Q: The target is a bacterial DinB-like domain-containing protein.

Target sequence: MTAGNEENPGEAQARRLENVAEQLKTLQPRPDVAPHMRADPGDNEWSAMQILGHMVEMIPYWMNHCHAMIAAGGGSHHFGRSLDAPERLVGVELGAAGNPDEILRVLNGELQAAATTIRRVSAADRDKKGVYSKGGEMTVAEVIEQLIVAHAEAHLAQVRATLRAYLYRS

Starting minibinder: DEEEEEFMEKMIKRFETYLEPFEDRLEKVFKRRKDDDDDDDDEEEYERLRRFIRKIFYRVLDKHLDKFRRRFRHHRHDDDD

The predicted pose of the binder on its target:
Amino acid sequence: MTAGNEENPGEAQARRLENVAEQLKTLQPRPDVAPHMRADPGDNEWSAMQILGHMVEMIPYWMNHCHAMIAAGGGSHHFGRSLDAPERLVGVELGAAGNPDEILRVLNGELQAAATTIRRVSAADRDKKGVYSKGGEMTVAEVIEQLIVAHAEAHLAQVRATLRAYLYRS
Amino acid sequence: DEEEEEFMEKMIKRFETYLEPFEDRLEKVFKRRKDDDDDDDDEEEYERLRRFIRKIFYRVLDKHLDKFRRRFRHHRHDDDD
């Protein structure tokens, strides 16, 4: 029975974002971890700070397109970007240059705001569609799941892997 | 040149659409609040951040313009006319 179930996909997605935010609090700079947040992991991989800066930028970016898809009301909204989009690169660079405590505070705010908004998206709005440049037609629900929530979870895992040697030393 | 101007306008529009709101959110983090007495330090810090963001943007813009010029050989549109 599906009526009135608080376990709906939007609530679950919001809680997953809140969990990302909670787990990122474990990165709160300890003296033994903080110096490694900018370390170059090699192999053209991003440092932890670059990943965090990218997350700060990409979450509101994809949320903005969800809003645009809803505002289009059944018309076509075309969206997506290349990996060298200027706003994406700015996010990565701001992470690289930013203070870890402040970047993490900003990221927590973006994750919480996205979670709040996702809870408020109606079932009807979740079904509204747009055209993703790299994957074709997507619903708002699919953008939320694939480009926001699962994407943030993957970057959390990436950050933790980058810092593995330091996070579990004690 | 008209193709370059259109490209530049598109890149500036991306800045206005995506980076200015991002800049505003970062302002709230770095300025934190509206304290009356020491706001000069917060204003200067925000202005440094704003200039840093724009410096990054212009560096990225230069790279994209160079790629555009190489890919489309300047004045190709004019040569076809």

A: All structures and binding outcomes here are computed, not measured.

Q: Round one brings R14V, Y18N and V29F to the binder's first helix. R14 packs against target P86 and forms a salt bridge with E87, Y18 lies against target Y61 and E87, and V29 has no steady contact. What happens?

A: Predicted binding is reduced, and the binder has no reliable placement. Losing a charge pair and an aromatic ring could both matter, but the three effects cannot be separated.

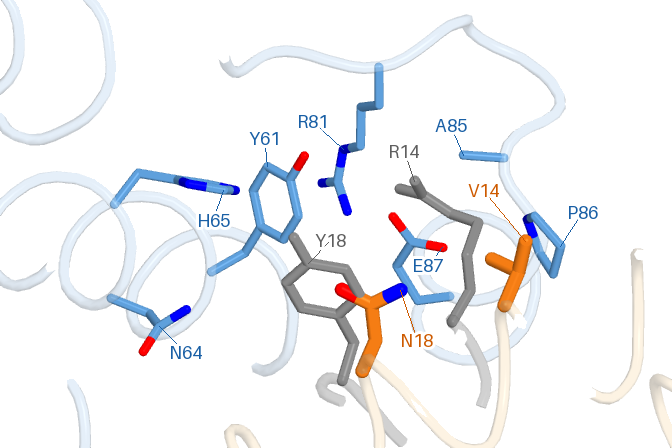
Binder Y18N and R14V near target Y61, P86 and E87, with old side chains gray, new ones orange and target residues blue. The close-ups each come from a single predicted structure, whose polar contacts are dashed; a bond that most other predictions lack is treated as absent in the text.

Q: What about F22D with K67N? Binder F22 rests on target V56, E57 and L94, while K67, in the second helix, pairs with target D84.

A: The modelled interface deteriorates, leaving the binding position uncertain. Aspartate would put a negative charge beside greasy side chains and an acidic one, and asparagine cannot keep the salt bridge.

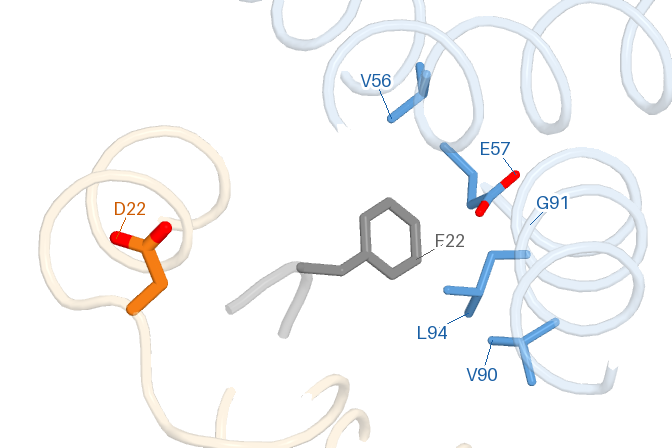
F22D, overlaid on the earlier pose, beside target V56, E57 and L94.

Q: Next come L19Y and F30E. L19 touches target E87 and V90, and F30 only grazes target E102.

A: This pair underperforms in silico, with no dependable docking. Tyrosine may be too bulky at 19, or the new glutamate may repel target E102.

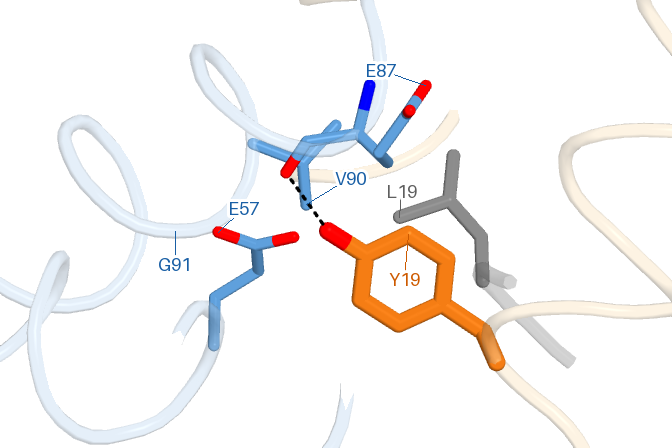
L19Y next to target E87 and V90.

Q: How do L26R and I53A fare? L26 sits against target V106, and I53 against target L94.

A: Predicted binding falls, and no clear arrangement emerges. Both substitutions plausibly weaken hydrophobic packing, one by adding charge and the other by shrinking the side chain.

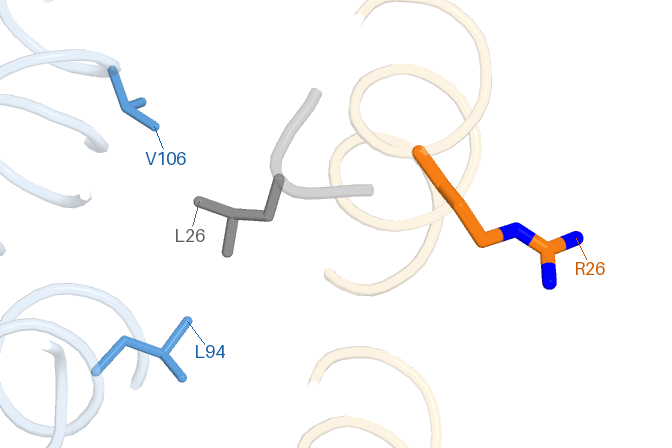
L26R, overlaid on the earlier pose, near target L94 and V106.

Q: Suppose L26R comes with F30N and K67Y, changing the residues beside target V106, E102 and D84, respectively.

A: The variant does worse than the starting design in silico and cannot be placed with confidence. L26R is a shared suspect with the previous round, though it never appears alone, and K67Y also removes a salt bridge.

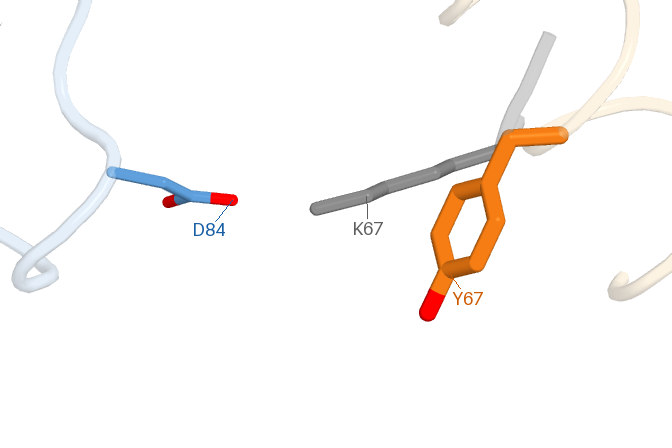
K67Y, overlaid on the earlier pose, beside target D84.

Q: And F22P with F57H? F22 covers target V56, E57 and L94, while binder F57 just brushes target P86 and V90.

A: The modelled interface worsens, with no settled geometry. Proline removes the ring and tends to disrupt a helix, which makes it the likelier cause, although histidine may contribute.

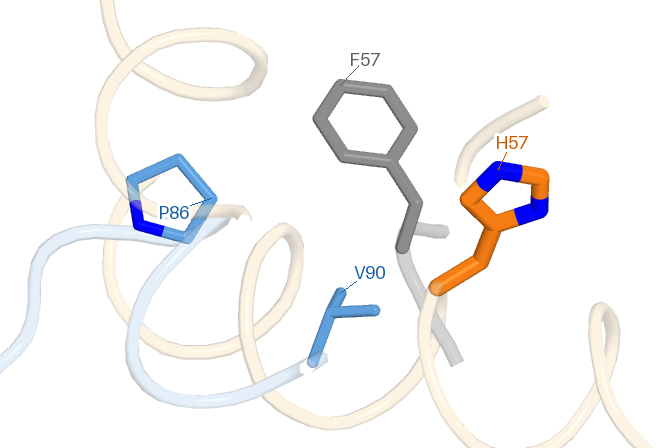
F57H, overlaid on the earlier pose, near target P86 and V90.

Q: Round seven combines R14H and R25F. R14 meets target P86 and E87, and R25 packs on target P60 and pairs with E110.

A: Predicted binding drops, and the complex is poorly defined. Each substitution takes a positive partner from a target glutamate, which may explain the loss.

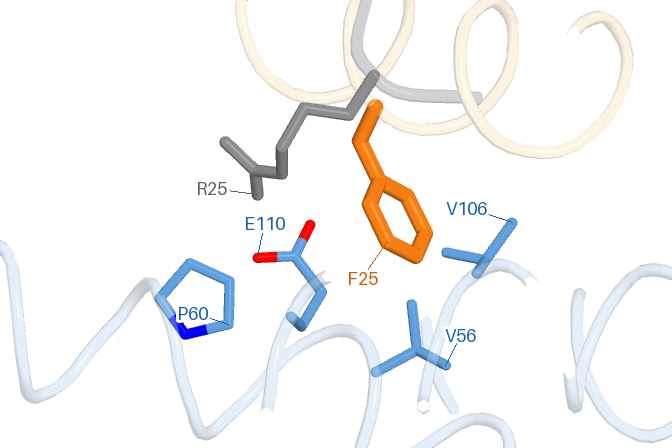
R25F, overlaid on the earlier pose, near target P60 and E110.

Q: What do L19M and R59K do? L19 contacts target E87 and V90, and R59 makes a salt bridge with target E93.

A: Predicted binding is essentially unchanged, so the starting sequence remains the working design. M19 keeps leucine's contacts, as suits a similar hydrophobic side chain, while K59 has no steady partner. Binder V60 gains target V90, but F22 loses target E57 and R25 loses target P60. The bridge from position 59 seems dispensable in this combination.

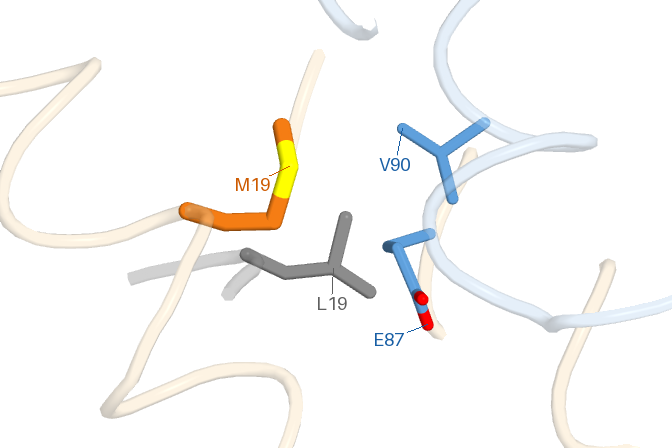
L19M against target E87 and V90.

Q: Now take R14L with K67Y. The old residues pair with target E87 and D84, and R14 also touches target P86.

A: The design underperforms in silico and lacks a credible docked position. Removing both charge pairs near this acidic stretch is a plausible cause. Every R14 replacement so far fares poorly, though always alongside other substitutions.

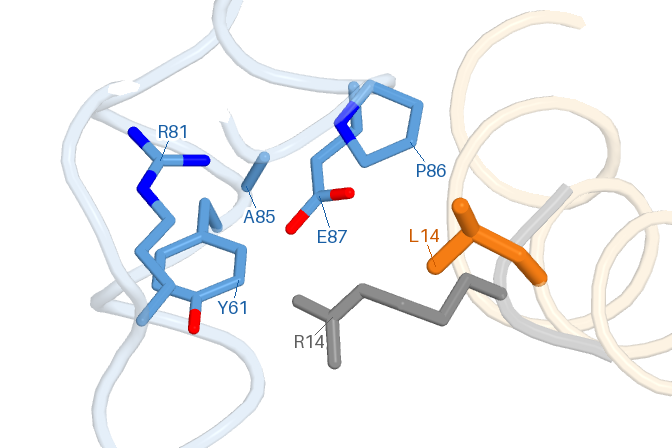
R14L near target P86 and E87.

Q: Round ten has Y18F and I56V. Y18 touches target Y61 and E87, and binder I56 packs on target V90, E93 and L94.

A: The modelled interface improves, and this becomes the working design. F18 now lies on target E57 and P60, while binder V56 keeps target E93 and L94. Binder F15 gains target P86, F22 trades target E57 for V106 and E110, and L19 loses its contacts. Trimming a hydroxyl and a methyl group may let the helices settle differently, but neither substitution earns the credit alone.

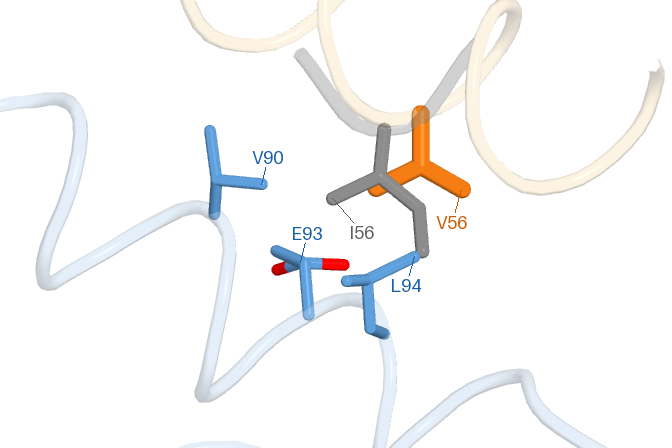
I56V by target V90, E93 and L94, with the old binder overlaid on the new pose.

Q: On that design, what follows from T17R and F30Y? T17 has no steady contact, and F30 now leans on target R105.

A: Predicted binding is reduced, with no trustworthy placement, so both are dropped. The old contacts offer no clear explanation.

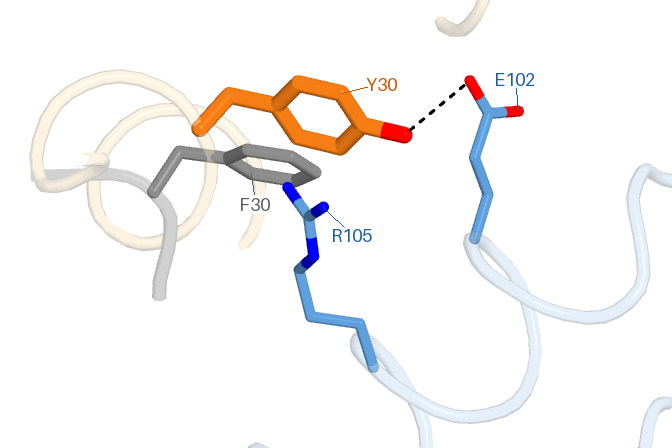
F30Y near target E102 and R105.

Q: What if F30Y comes with R33Q? F30 touches target R105, and binder R33 holds its positive charge close to that same arginine.

A: This version outperforms the working design in silico and replaces it. Y30 packs on target E102, R105 and V106, while Q33 touches target R105 and G109 and hydrogen-bonds to N108. Binder F18 and F22 also shift their contacts. Exchanging repulsion for a hydrogen bond probably helps. Tyrosine is evidently acceptable here, so the previous loss may stem from T17R or from having Y30 beside R33.

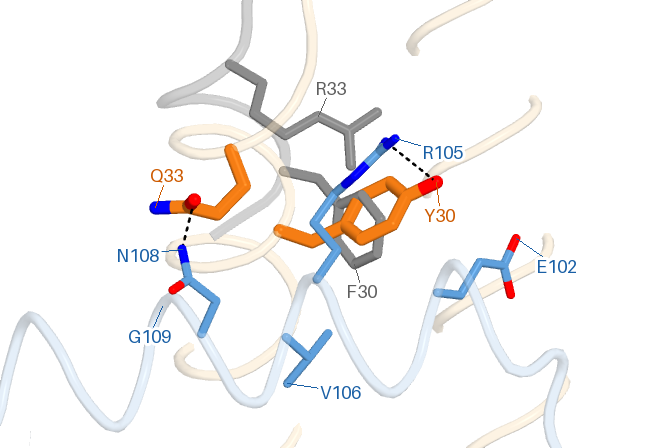
F30Y and R33Q by target E102, R105, V106 and N108, with the old binder overlaid on the new pose.

Q: Next are binder F15Y, V56T and V60A. F15 rests on target P86, V56 on target E93 and L94, and V60 on target L89, V90 and E93.

A: The modelled interface deteriorates sharply, and no convincing complex forms. Two added hydroxyls and a shortened side chain probably suit this largely hydrophobic surface poorly, though their separate shares are unknown.

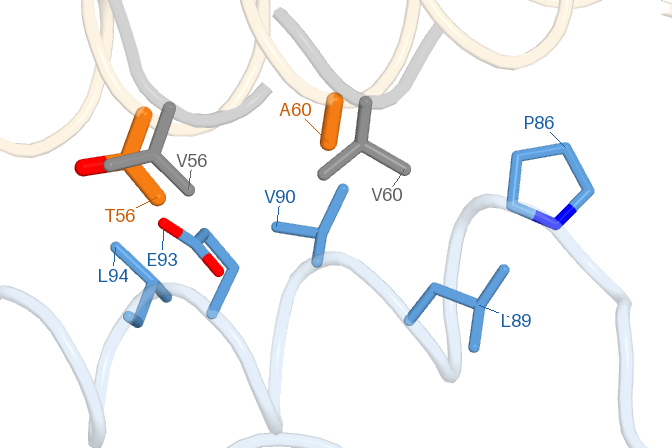
Binder V60A and V56T, overlaid on the earlier pose, near target L89, V90, E93 and L94.

Q: How about F15V and Q33Y? F15 contacts target P86, and Q33 touches target R105 and G109 and hydrogen-bonds to N108.

A: Predicted binding is greatly reduced, and the binder's position becomes uncertain. Valine may be too short to reach target P86, and a rigid ring at 33 may fail to reproduce glutamine's hydrogen bond.

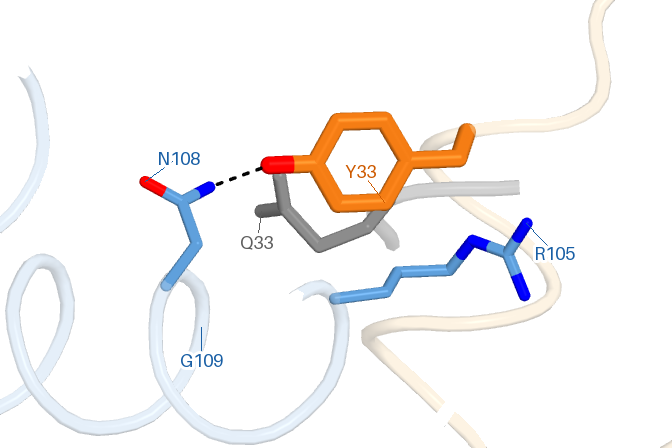
Q33Y beside target R105, N108 and G109.

Q: Round fifteen puts E45S and F52L in the second helix. E45 sits near the like-charged target E102, and F52 packs on target L94, A97 and G98.

A: Predicted binding is greatly improved, and both enter the working design. S45 hydrogen-bonds to target E102, and L52 keeps target L94 and A97. Target R105 gains a salt bridge from binder D42 and a backbone hydrogen bond from Q33, and binder K34 no longer sits close to it. Relief of charge repulsion is a likely reason, though the smaller leucine may also fit better.

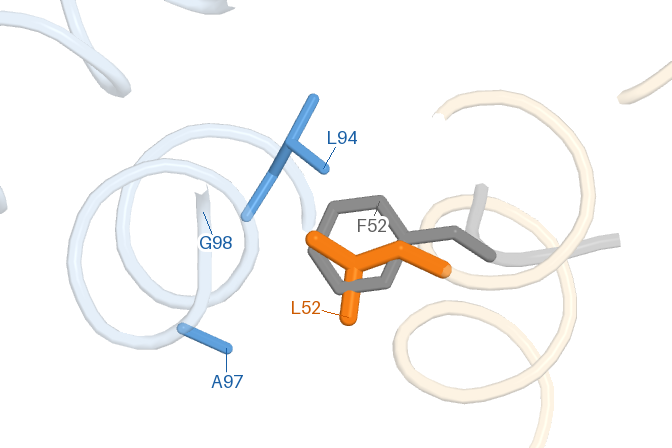
F52L against target L94, A97 and G98.

Q: What comes of V29Q and L52Y? V29 now packs on target V106, G109 and E110, and L52 on target L94 and A97.

A: They underperform in silico and are left out. Q29 loses target V106. Y52 loses target L94, instead touching A97 and G98 and hydrogen-bonding to the A97 backbone. The hydrogen bonds from binder S45 to target E102 and from Q33 to the target R105 backbone also vanish. The new contacts, including binder R32 on target Q112 and A113, apparently do not repay these losses.

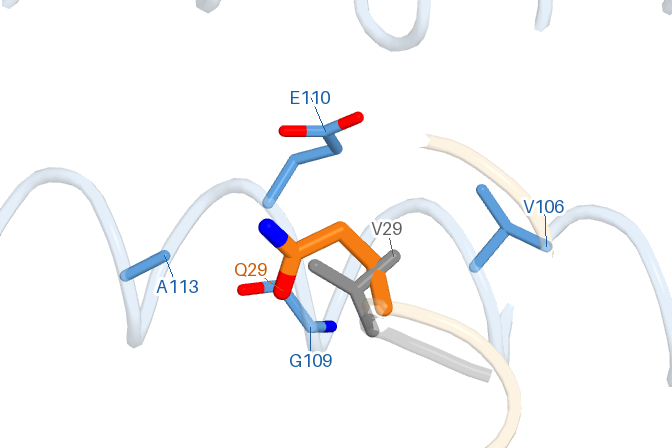
V29Q near target V106, G109 and E110.

Q: Consider F15M, D37P and H64T. F15 now touches target P86, E87 and V90, D37 lies in a loop with no steady contact, and H64 rests on target P86.

A: The modelled interface improves, and all three are carried forward. M15 keeps target P86 and E87, T64 keeps target P86, and P37 stays free of steady contacts. Binder K63 gains a salt bridge with target E93, while R25 loses target E110. Flexible methionine may fit well, or proline may stiffen the loop, but the contacts do not single out a cause.

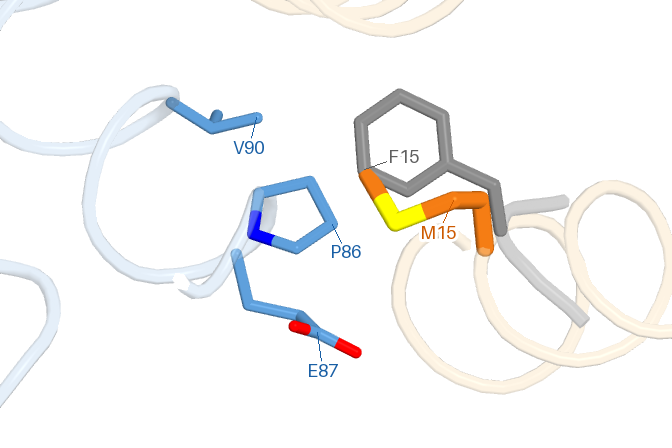
F15M against target P86, E87 and V90.

Q: And D35P with R76A? Both sit in binder loops without steady target contacts.

A: Predicted binding stays about level, so neither is kept. The new residues also make no steady contacts, which fits the neutral result. Binder R25 regains its bridge to target E110, while Q33 loses its hydrogen bond to the target R105 backbone.

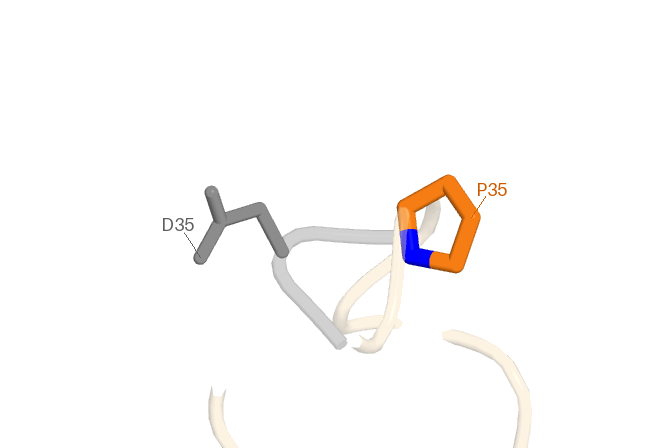
D35P, with the old binder overlaid on the new pose and no target residue close enough to draw.

Q: Which design comes out best overall?

A: The one from round seventeen, carrying F15M, Y18F, F30Y, R33Q, D37P, E45S, F52L, I56V and H64T. Its interface is confidently modelled, and its predicted binding is far better than the start's.

Final sequence: DEEEEEFMEKMIKRMETFLEPFEDRLEKVYKRQKDDPDDDDDEESYERLRRLIRKVFYRVLDKTLDKFRRRFRHHRHDDDD

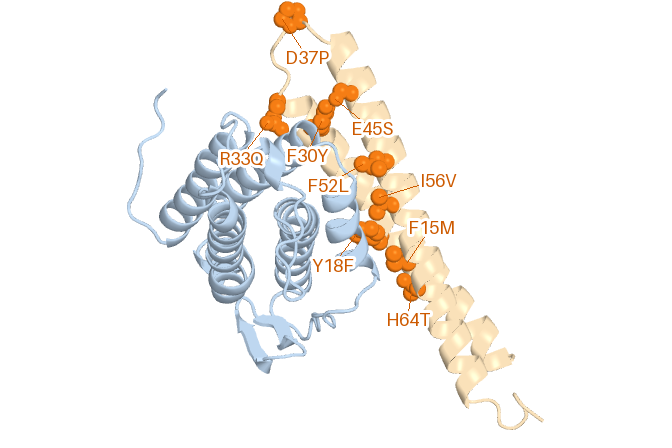
The final complex, with the target pale blue, the binder pale orange and side chains that differ from the start as orange spheres.

Q: What does this target want from a binder?

A: The predictions favor a hydrophobic face spread over two helices. In the first, binder M15 covers target P86, F18 and F22 lay rings across target E57, V90 and L94, and L26, V29 and Y30 surround target V106. In the second, aliphatic residues at binder positions 52, 53, 56 and 60 follow the target from A97 back to P86.

Around that face, they favor complementary charges: binder R14 with target E87, R48 with target E102, K63 with target E93, and D42 with target R105. Neutral hydrogen-bonding residues suit the spots where like charges would meet, with binder Q33 beside target R105 and N108, and S45 beside target E102.

They disfavor charge or proline at binder position 22, charge at 26, polar residues at 29 or 56, alanine at 53 or 60, tyrosine at 33 or 52, and the loss of R14. Because substitutions always come in groups, each of these single-position preferences remains an inference.